User: What surface does this 89-residue minibinder cover on UPF0125 protein DEX10_04355, from unclassified Betaproteobacteria?

Target: MLNEGIVNGQIKIYVAWAEGAAVREAEILIPRGTSIGQLRDSPIFQACVPPEIRALAAGLGVWGRVRSESYPLRPRDRVEIYQPLKADPKEQRRRRAR

Starting binder: MLDEKYEEAYEIVIASYAAFKGISPEEALRRLLAGEDEQLQAAARNQIEDAERGEPLSPADDYRLGSGPELRRARREYRRILRRARRRQ

Computed backbone of the complex, before any changes:
Amino acid sequence: MLNEGIVNGQIKIYVAWAEGAAVREAEILIPRGTSIGQLRDSPIFQACVPPEIRALAAGLGVWGRVRSESYPLRPRDRVEIYQPLKADPKEQRRRRAR
Amino acid sequence: MLDEKYEEAYEIVIASYAAFKGISPEEALRRLLAGEDEQLQAAARNQIEDAERGEPLSPADDYRLGSGPELRRARREYRRILRRARRRQ
């Protein structure tokens, strides 16, 4: 048993994504020193994030900022799974106008 | 108010928080200044540390996140709030 409570050498982070209009957030533990790219490729990320969300992902970021694969994650980082804008919001609004 | 040296880093974290929570950037700013949300405090601190390390800002303006306003819109609204506050000073 590790000496920092239940788990030693790990940090708590959050993973957030949209399912339709709703936002999901998962809390996971990952090894200290994990990069955002390593997280993306990890079994815990793949188990936590639905396959359809992973298939739609256009990028990963932290608190509104797109991050490179080498970005080191810190305790309480919220990793965000971004989806592409399907069309220019102004164009979509125009198409829906009566 | 907030350190102007880090204005854009604050703008991005406040807008992202507001968009994700479904609240106005004004309310998100109020929570940050009041110290009412430990997650927001930590997020802002980490963003400032990244700026000090020279990390590029790289805002996620062209992506969707959550059910709230798009990040780009939330950032514009926050900048409007700052402009109004500065005119009163």

Model: It covers the target loop from Trp63 to Arg67, neighbouring strands carrying Arg78 and Tyr82, and a basic loop with Arg74 and Arg76. Binder helices 1 and 3 meet at the tryptophan, while a long binder loop hydrogen-bonds to the target's backbone. All structures and mutation effects here come from computational predictions of the interface, not from measurements. Each step is compared with the baseline, the best design so far.

User: What does P25A do? Binder Pro25, in helix 2, has no consistent contact with the target.

Model: The ranking holds level, so the baseline stays. Alanine makes no lasting contact either, which probably explains the indifference.

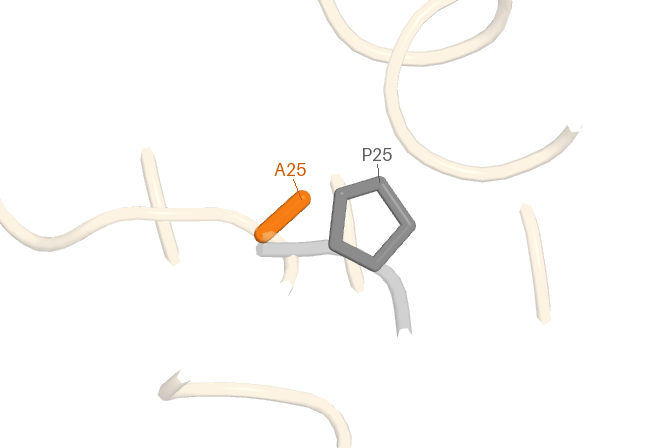
P25A, with no target residue near enough to draw; close-ups show old side chains in gray, new ones in orange and target residues in blue. Dashes in these pictures mark polar contacts in a single prediction; the discussion ignores those that don't recur across predictions.

User: And A43I? Binder Ala43, in helix 3, rests against target Trp63.

Model: It ranks about the same and is not kept. Isoleucine still meets the tryptophan, which gains contact with binder Phe20 but loses binder Gln39. The extra bulk seems to redistribute packing without a net benefit.

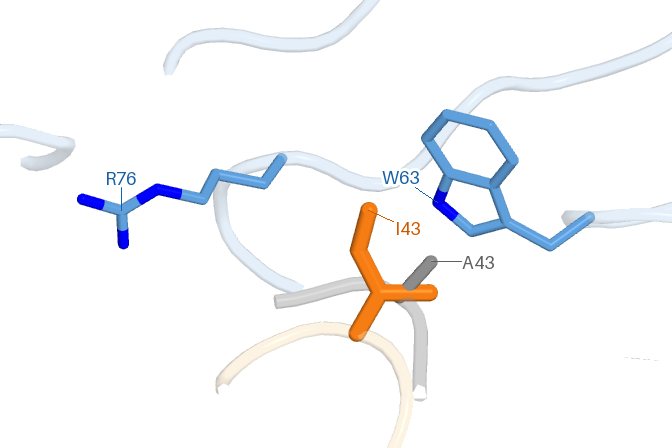
A43I beside target Trp63 and Arg76.

User: In the binder's loop, Tyr63 lies against target Ala58, Val66 and Tyr82. What happens with Y63A?

Model: The modelled interface deteriorates, so tyrosine stays. Alanine loses that packing and only grazes target Gln83 and Leu85. A methyl group is probably too small to cover this hydrophobic patch.

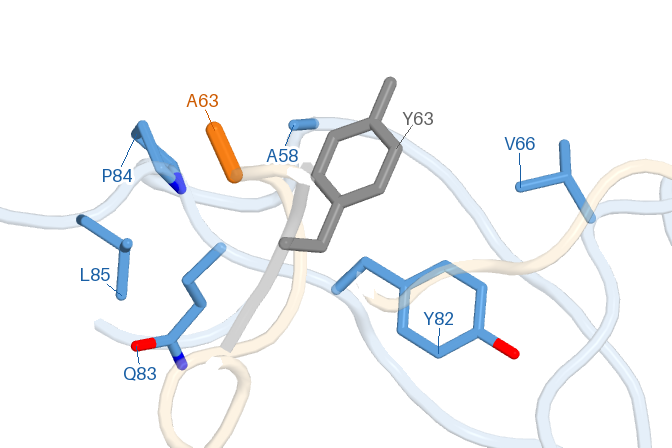
Y63A with target Ala58, Val66, Tyr82, Gln83 and Leu85.

User: How about G66N? Gly66, in the same binder loop, just brushes target Ala18 and Val23.

Model: There is no appreciable change, and the baseline stands. Asparagine settles against target Val23. Binder Asp62 gains a backbone hydrogen bond with target Leu85, while binder Gln47 loses its bond to the backbone of target Trp63, so the changes may cancel.

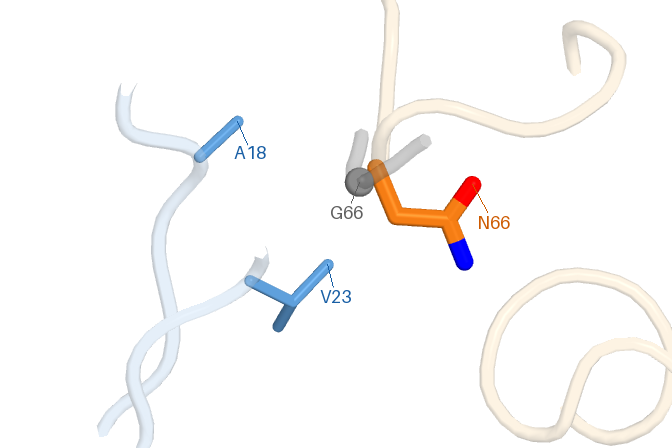
G66N near target Ala18 and Val23.

User: Binder Tyr17, in helix 1, leans on target Trp63. What comes of Y17E?

Model: This ranks better and becomes the baseline. Glutamate keeps the tryptophan contact and adds a salt bridge to target Arg78. Binder Gln39 now meets target Tyr14 and binder Leu40 meets target Trp63, although binder Lys21 sits near the like-charged arginine. Glutamate plausibly suits this spot because its methylenes can lie against the ring while its carboxylate reaches the positive charge.

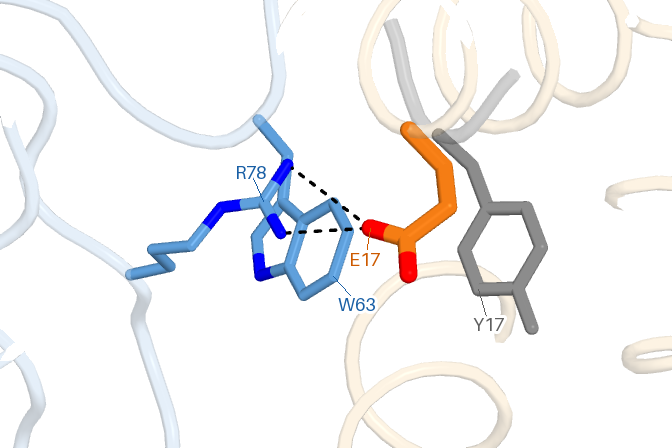
Y17E with target Trp63 and Arg78.

User: What about L65Y, where the binder's loop leucine touches target Tyr82?

Model: The ranking is essentially unchanged, and leucine remains. Tyrosine contacts target Glu80 as well as Tyr82, but the wider coverage apparently adds little.

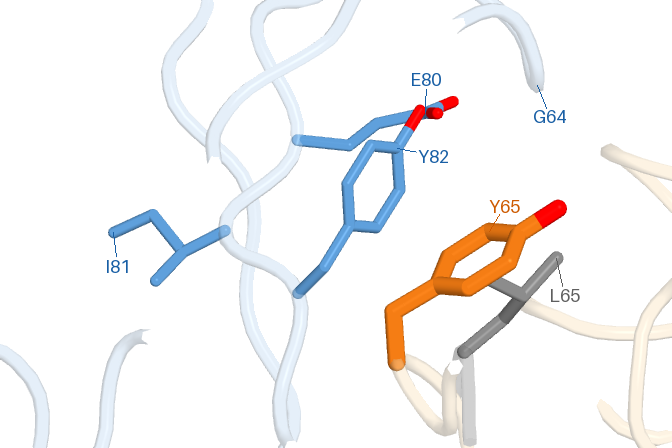
L65Y among target Gly64, Glu80, Ile81 and Tyr82.

User: How does R64K+L71F fare? Binder loop residue Arg64 contacts target Gln83 and Leu85, hydrogen-bonding to the glutamine through backbone and side chain. Binder Leu71, in helix 4, hardly reaches target Gly64.

Model: The modelled interface improves, and both mutations are carried forward. Lysine keeps the backbone bond and packing with target Gln83, while phenylalanine sits against target Gly64. Binder Asp50 gains a salt bridge to target Arg65 but loses its hydrogen bond to target Tyr71. A flat ring may suit the exposed backbone of a glycine, though this step cannot assign credit to either mutation.

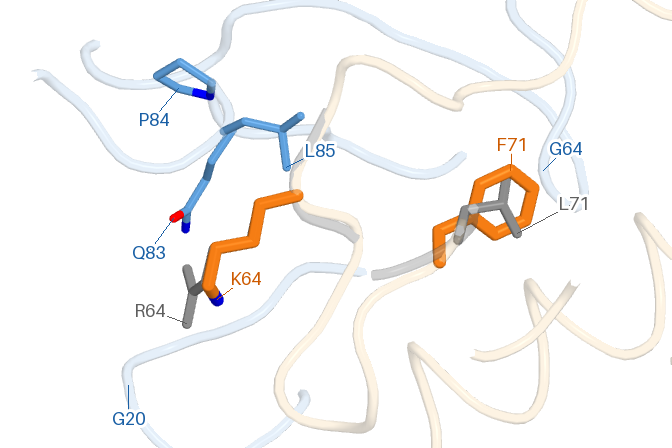
R64K+L71F with target Gly20, Gly64, Gln83, Pro84 and Leu85.

User: Binder Gly66 now only skims target Ala18. What does G66H do?

Model: It ranks far worse and is dropped. Histidine contacts target Val23, but binder Phe20 loses target Tyr82, binder Leu40 loses target Trp63, and binder Asp50 loses its bridge to target Arg65. Asparagine was tolerated on an earlier baseline, so the trouble may be the bulkier ring more than the loss of glycine.

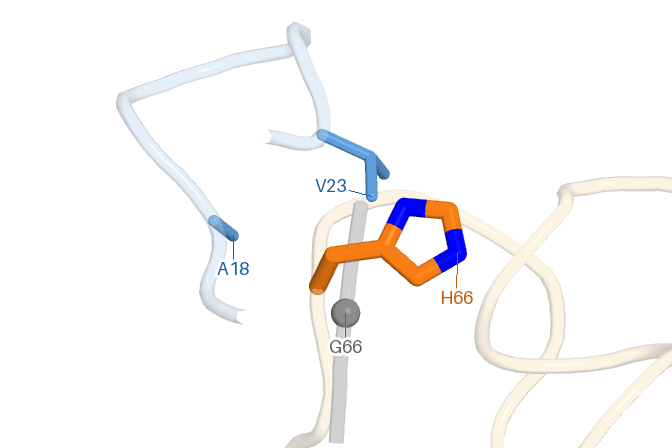
G66H next to target Ala18 and Val23.

User: And R45K+F71S? Binder Arg45, in helix 3, is near the similarly charged target Arg76, and binder Phe71 covers target Gly64.

Model: The pair ranks worse, so neither is kept. Neither new residue holds a target contact, and binder Glu49 loses its salt bridge to target Arg74. Removing the ring from the glycine is a plausible cause, but the lysine's effect is not isolated.

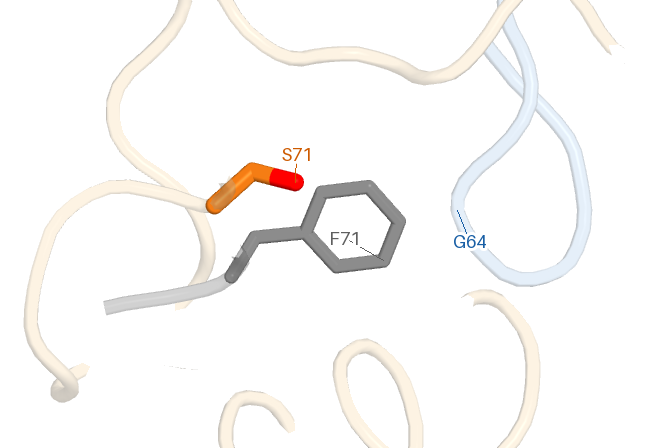
F71S beside target Gly64.

User: What follows from E17D+L65Y? Binder Glu17 engages target Trp63 and Arg78, while binder Leu65 rests on target Tyr82.

Model: The modelled interface deteriorates sharply, leaving the baseline in place. Aspartate retains both the packing and the salt bridge, and tyrosine again adds target Glu80. Elsewhere, binder Asp50 and Glu55 lose bridges to target Arg65 and Arg67, respectively. Since L65Y alone was neutral earlier, the shorter acid may be pulling the binder out of position, though the combination could also be responsible.

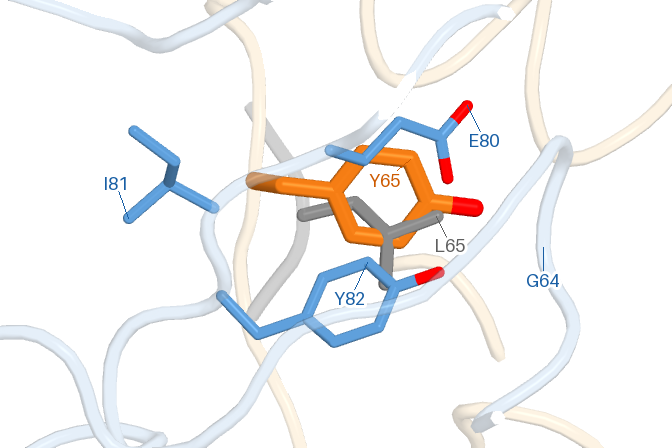
L65Y with target Gly64, Glu80, Ile81 and Tyr82.

User: Ala60, in the binder's loop, bonds backbone to backbone with target Gly64 and touches target Tyr82. How does A60G rank?

Model: Far worse, so alanine is retained. Glycine preserves the hydrogen bond but loses the tyrosine contact, as does binder Phe20. The methyl group probably both fills a small space and restrains the loop, which glycine would make more flexible.

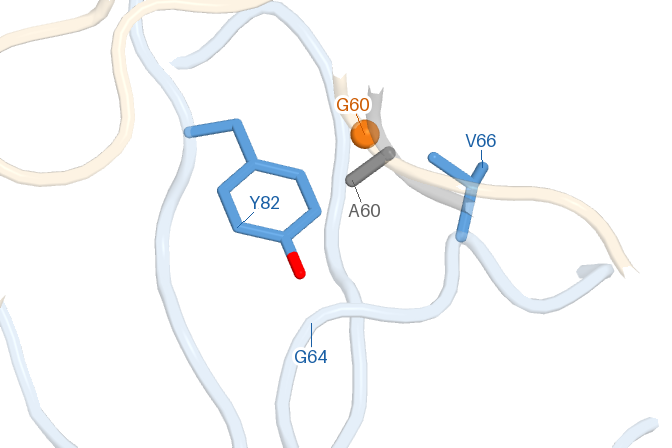
A60G amid target Gly64, Val66 and Tyr82.

User: What about K21D+D50S? Binder Lys21, in helix 1, lies near target Arg78. Binder Asp50, in helix 3, forms salt bridges with target Arg65, Arg67 and Arg74.

Model: This variant ranks much worse and is discarded. The prediction cannot place the binder reliably, so its new contacts are unknown. Taking the acid out of an arginine cluster is the likelier cause, although the mutations are not assessed separately.

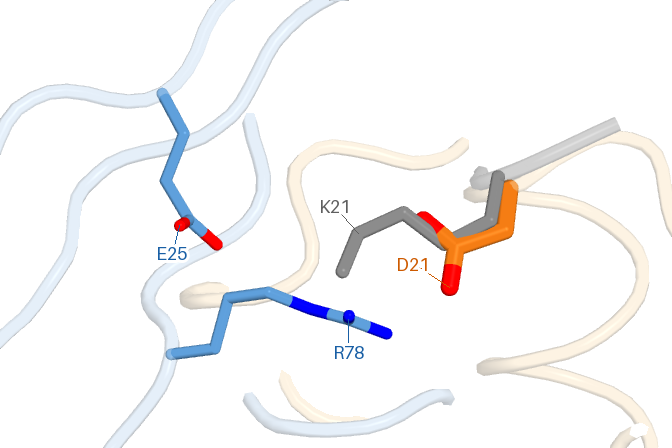
K21D, with the variant overlaid on the earlier design's pose, near target Glu25 and Arg78.

User: Binder Glu7, in helix 1, has no persistent target contact. Does E7D matter?

Model: The design ranks better, making it the new baseline. Aspartate has no persistent contact either, and binder Ser67 loses a hydrogen bond to the backbone of target Ala21. The contacts do not explain this gain.

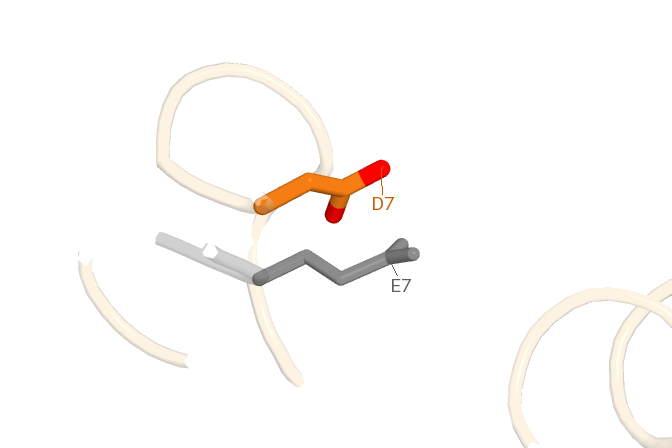
E7D, with no target residue close enough to show.

User: Binder Tyr63 currently spans target Ala58, Gly59, Val66 and Tyr82. What does Y63M give?

Model: A roughly equal ranking, so the baseline keeps tyrosine. Methionine still reaches target Ala58 and Tyr82. Together with the alanine result, this suggests that hydrophobic reach matters more here than an aromatic ring or a hydroxyl.

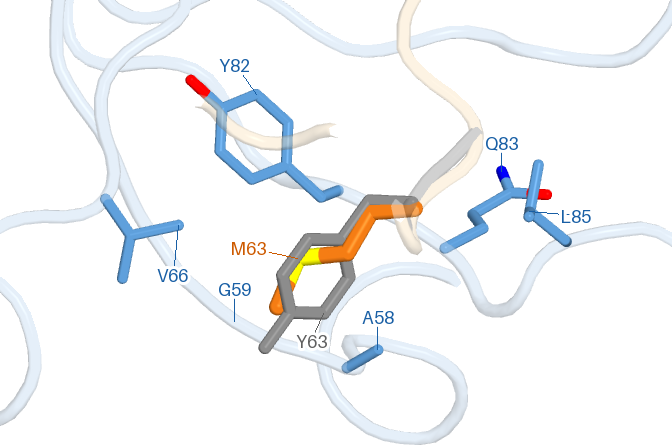
Y63M with target Ala58, Gly59, Val66 and Tyr82.

User: And E17I, replacing the binder glutamate that lies against target Trp63 and pairs with target Arg78?

Model: The modelled interface deteriorates, and the mutation is set aside. Isoleucine maintains the tryptophan contact but cannot form a salt bridge. Binder Asp50 and Glu55 also lose bridges to target Arg65 and Arg67, respectively. Hydrophobic packing alone seems unable to replace glutamate.

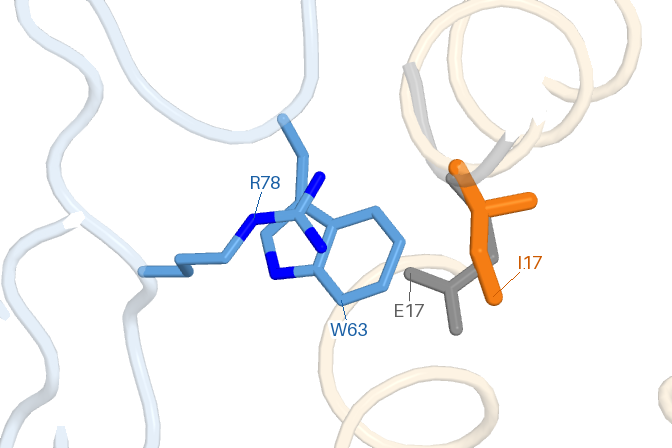
E17I beside target Trp63 and Arg78.

User: In the binder's loop, Glu55 pairs with target Arg67, and the backbone of Leu57 hydrogen-bonds to target Arg65. What does E55K+L57V do?

Model: It ranks worse than the baseline, which stays. Valine keeps the backbone bond and lies against both arginines, but lysine finds no stable partner. Reversing a charge beside this basic patch probably outweighs the added packing, although valine could share the blame.

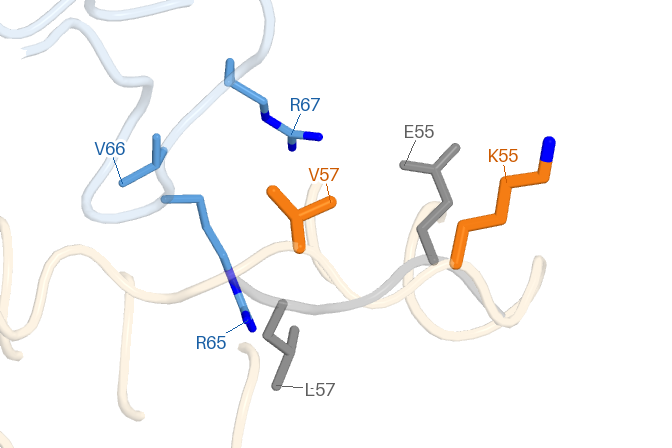
E55K+L57V with target Arg65, Val66 and Arg67.

User: How about E17V, again starting from binder Glu17 against target Trp63 and Arg78?

Model: Valine ranks worse and is not adopted. It touches the tryptophan, but the salt bridge disappears, as does binder Leu40's contact with that ring. Like isoleucine, it probably supplies only the nonpolar part of what this position needs.

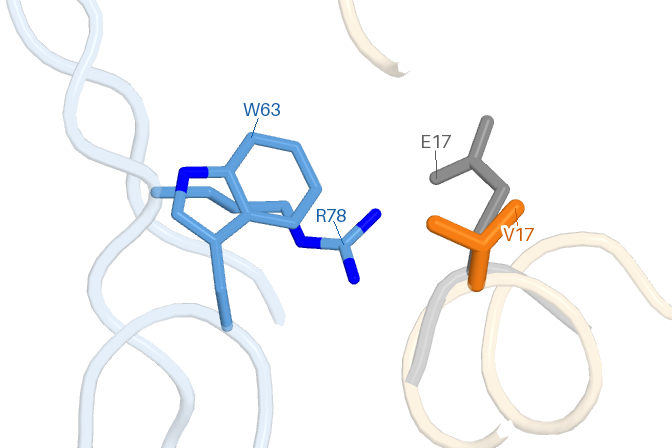
E17V near target Trp63 and Arg78.

User: Which design comes out best overall?

Model: The one carrying E7D+Y17E+R64K+L71F. It ranks far better than the start, and its interface is predicted with confidence.

Final binder: MLDEKYDEAYEIVIASEAAFKGISPEEALRRLLAGEDEQLQAAARNQIEDAERGEPLSPADDYKLGSGPEFRRARREYRRILRRARRRQ

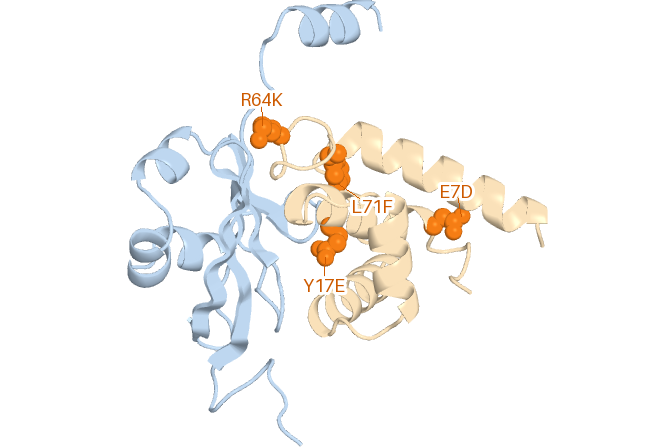
The final complex, with the target in pale blue, the binder in pale orange and the side chains changed by E7D+Y17E+R64K+L71F as orange spheres.

User: So what does this target want from a binder?

Model: The predictions favor packing around target Trp63, supplied by binder Ser16, Glu17, Gln39, Leu40 and Ala43, with acids facing the nearby arginines. At binder position 17, glutamate outranks tyrosine, isoleucine and valine, and the aspartate variant suggests that length counts as well as charge. Binder Asp50 and Glu55 also appear worth keeping for target Arg65, Arg67 and Arg74, though that evidence comes from paired mutations.

Along the binder's loop, the preferred design combines backbone hydrogen bonds with nonpolar contacts around target Tyr82: alanine at binder position 60 and a large side chain, tyrosine or methionine, at 63. Binder Phe71 over target Gly64 is favored together with binder Lys64, and binder Asp7 helps for reasons the contacts do not reveal.

The predictions argue against glycine at binder position 60, alanine at 63, histidine at 66 and, less certainly, serine at 71. They also discourage shortening, neutralizing or reversing the acids that meet the target's arginines.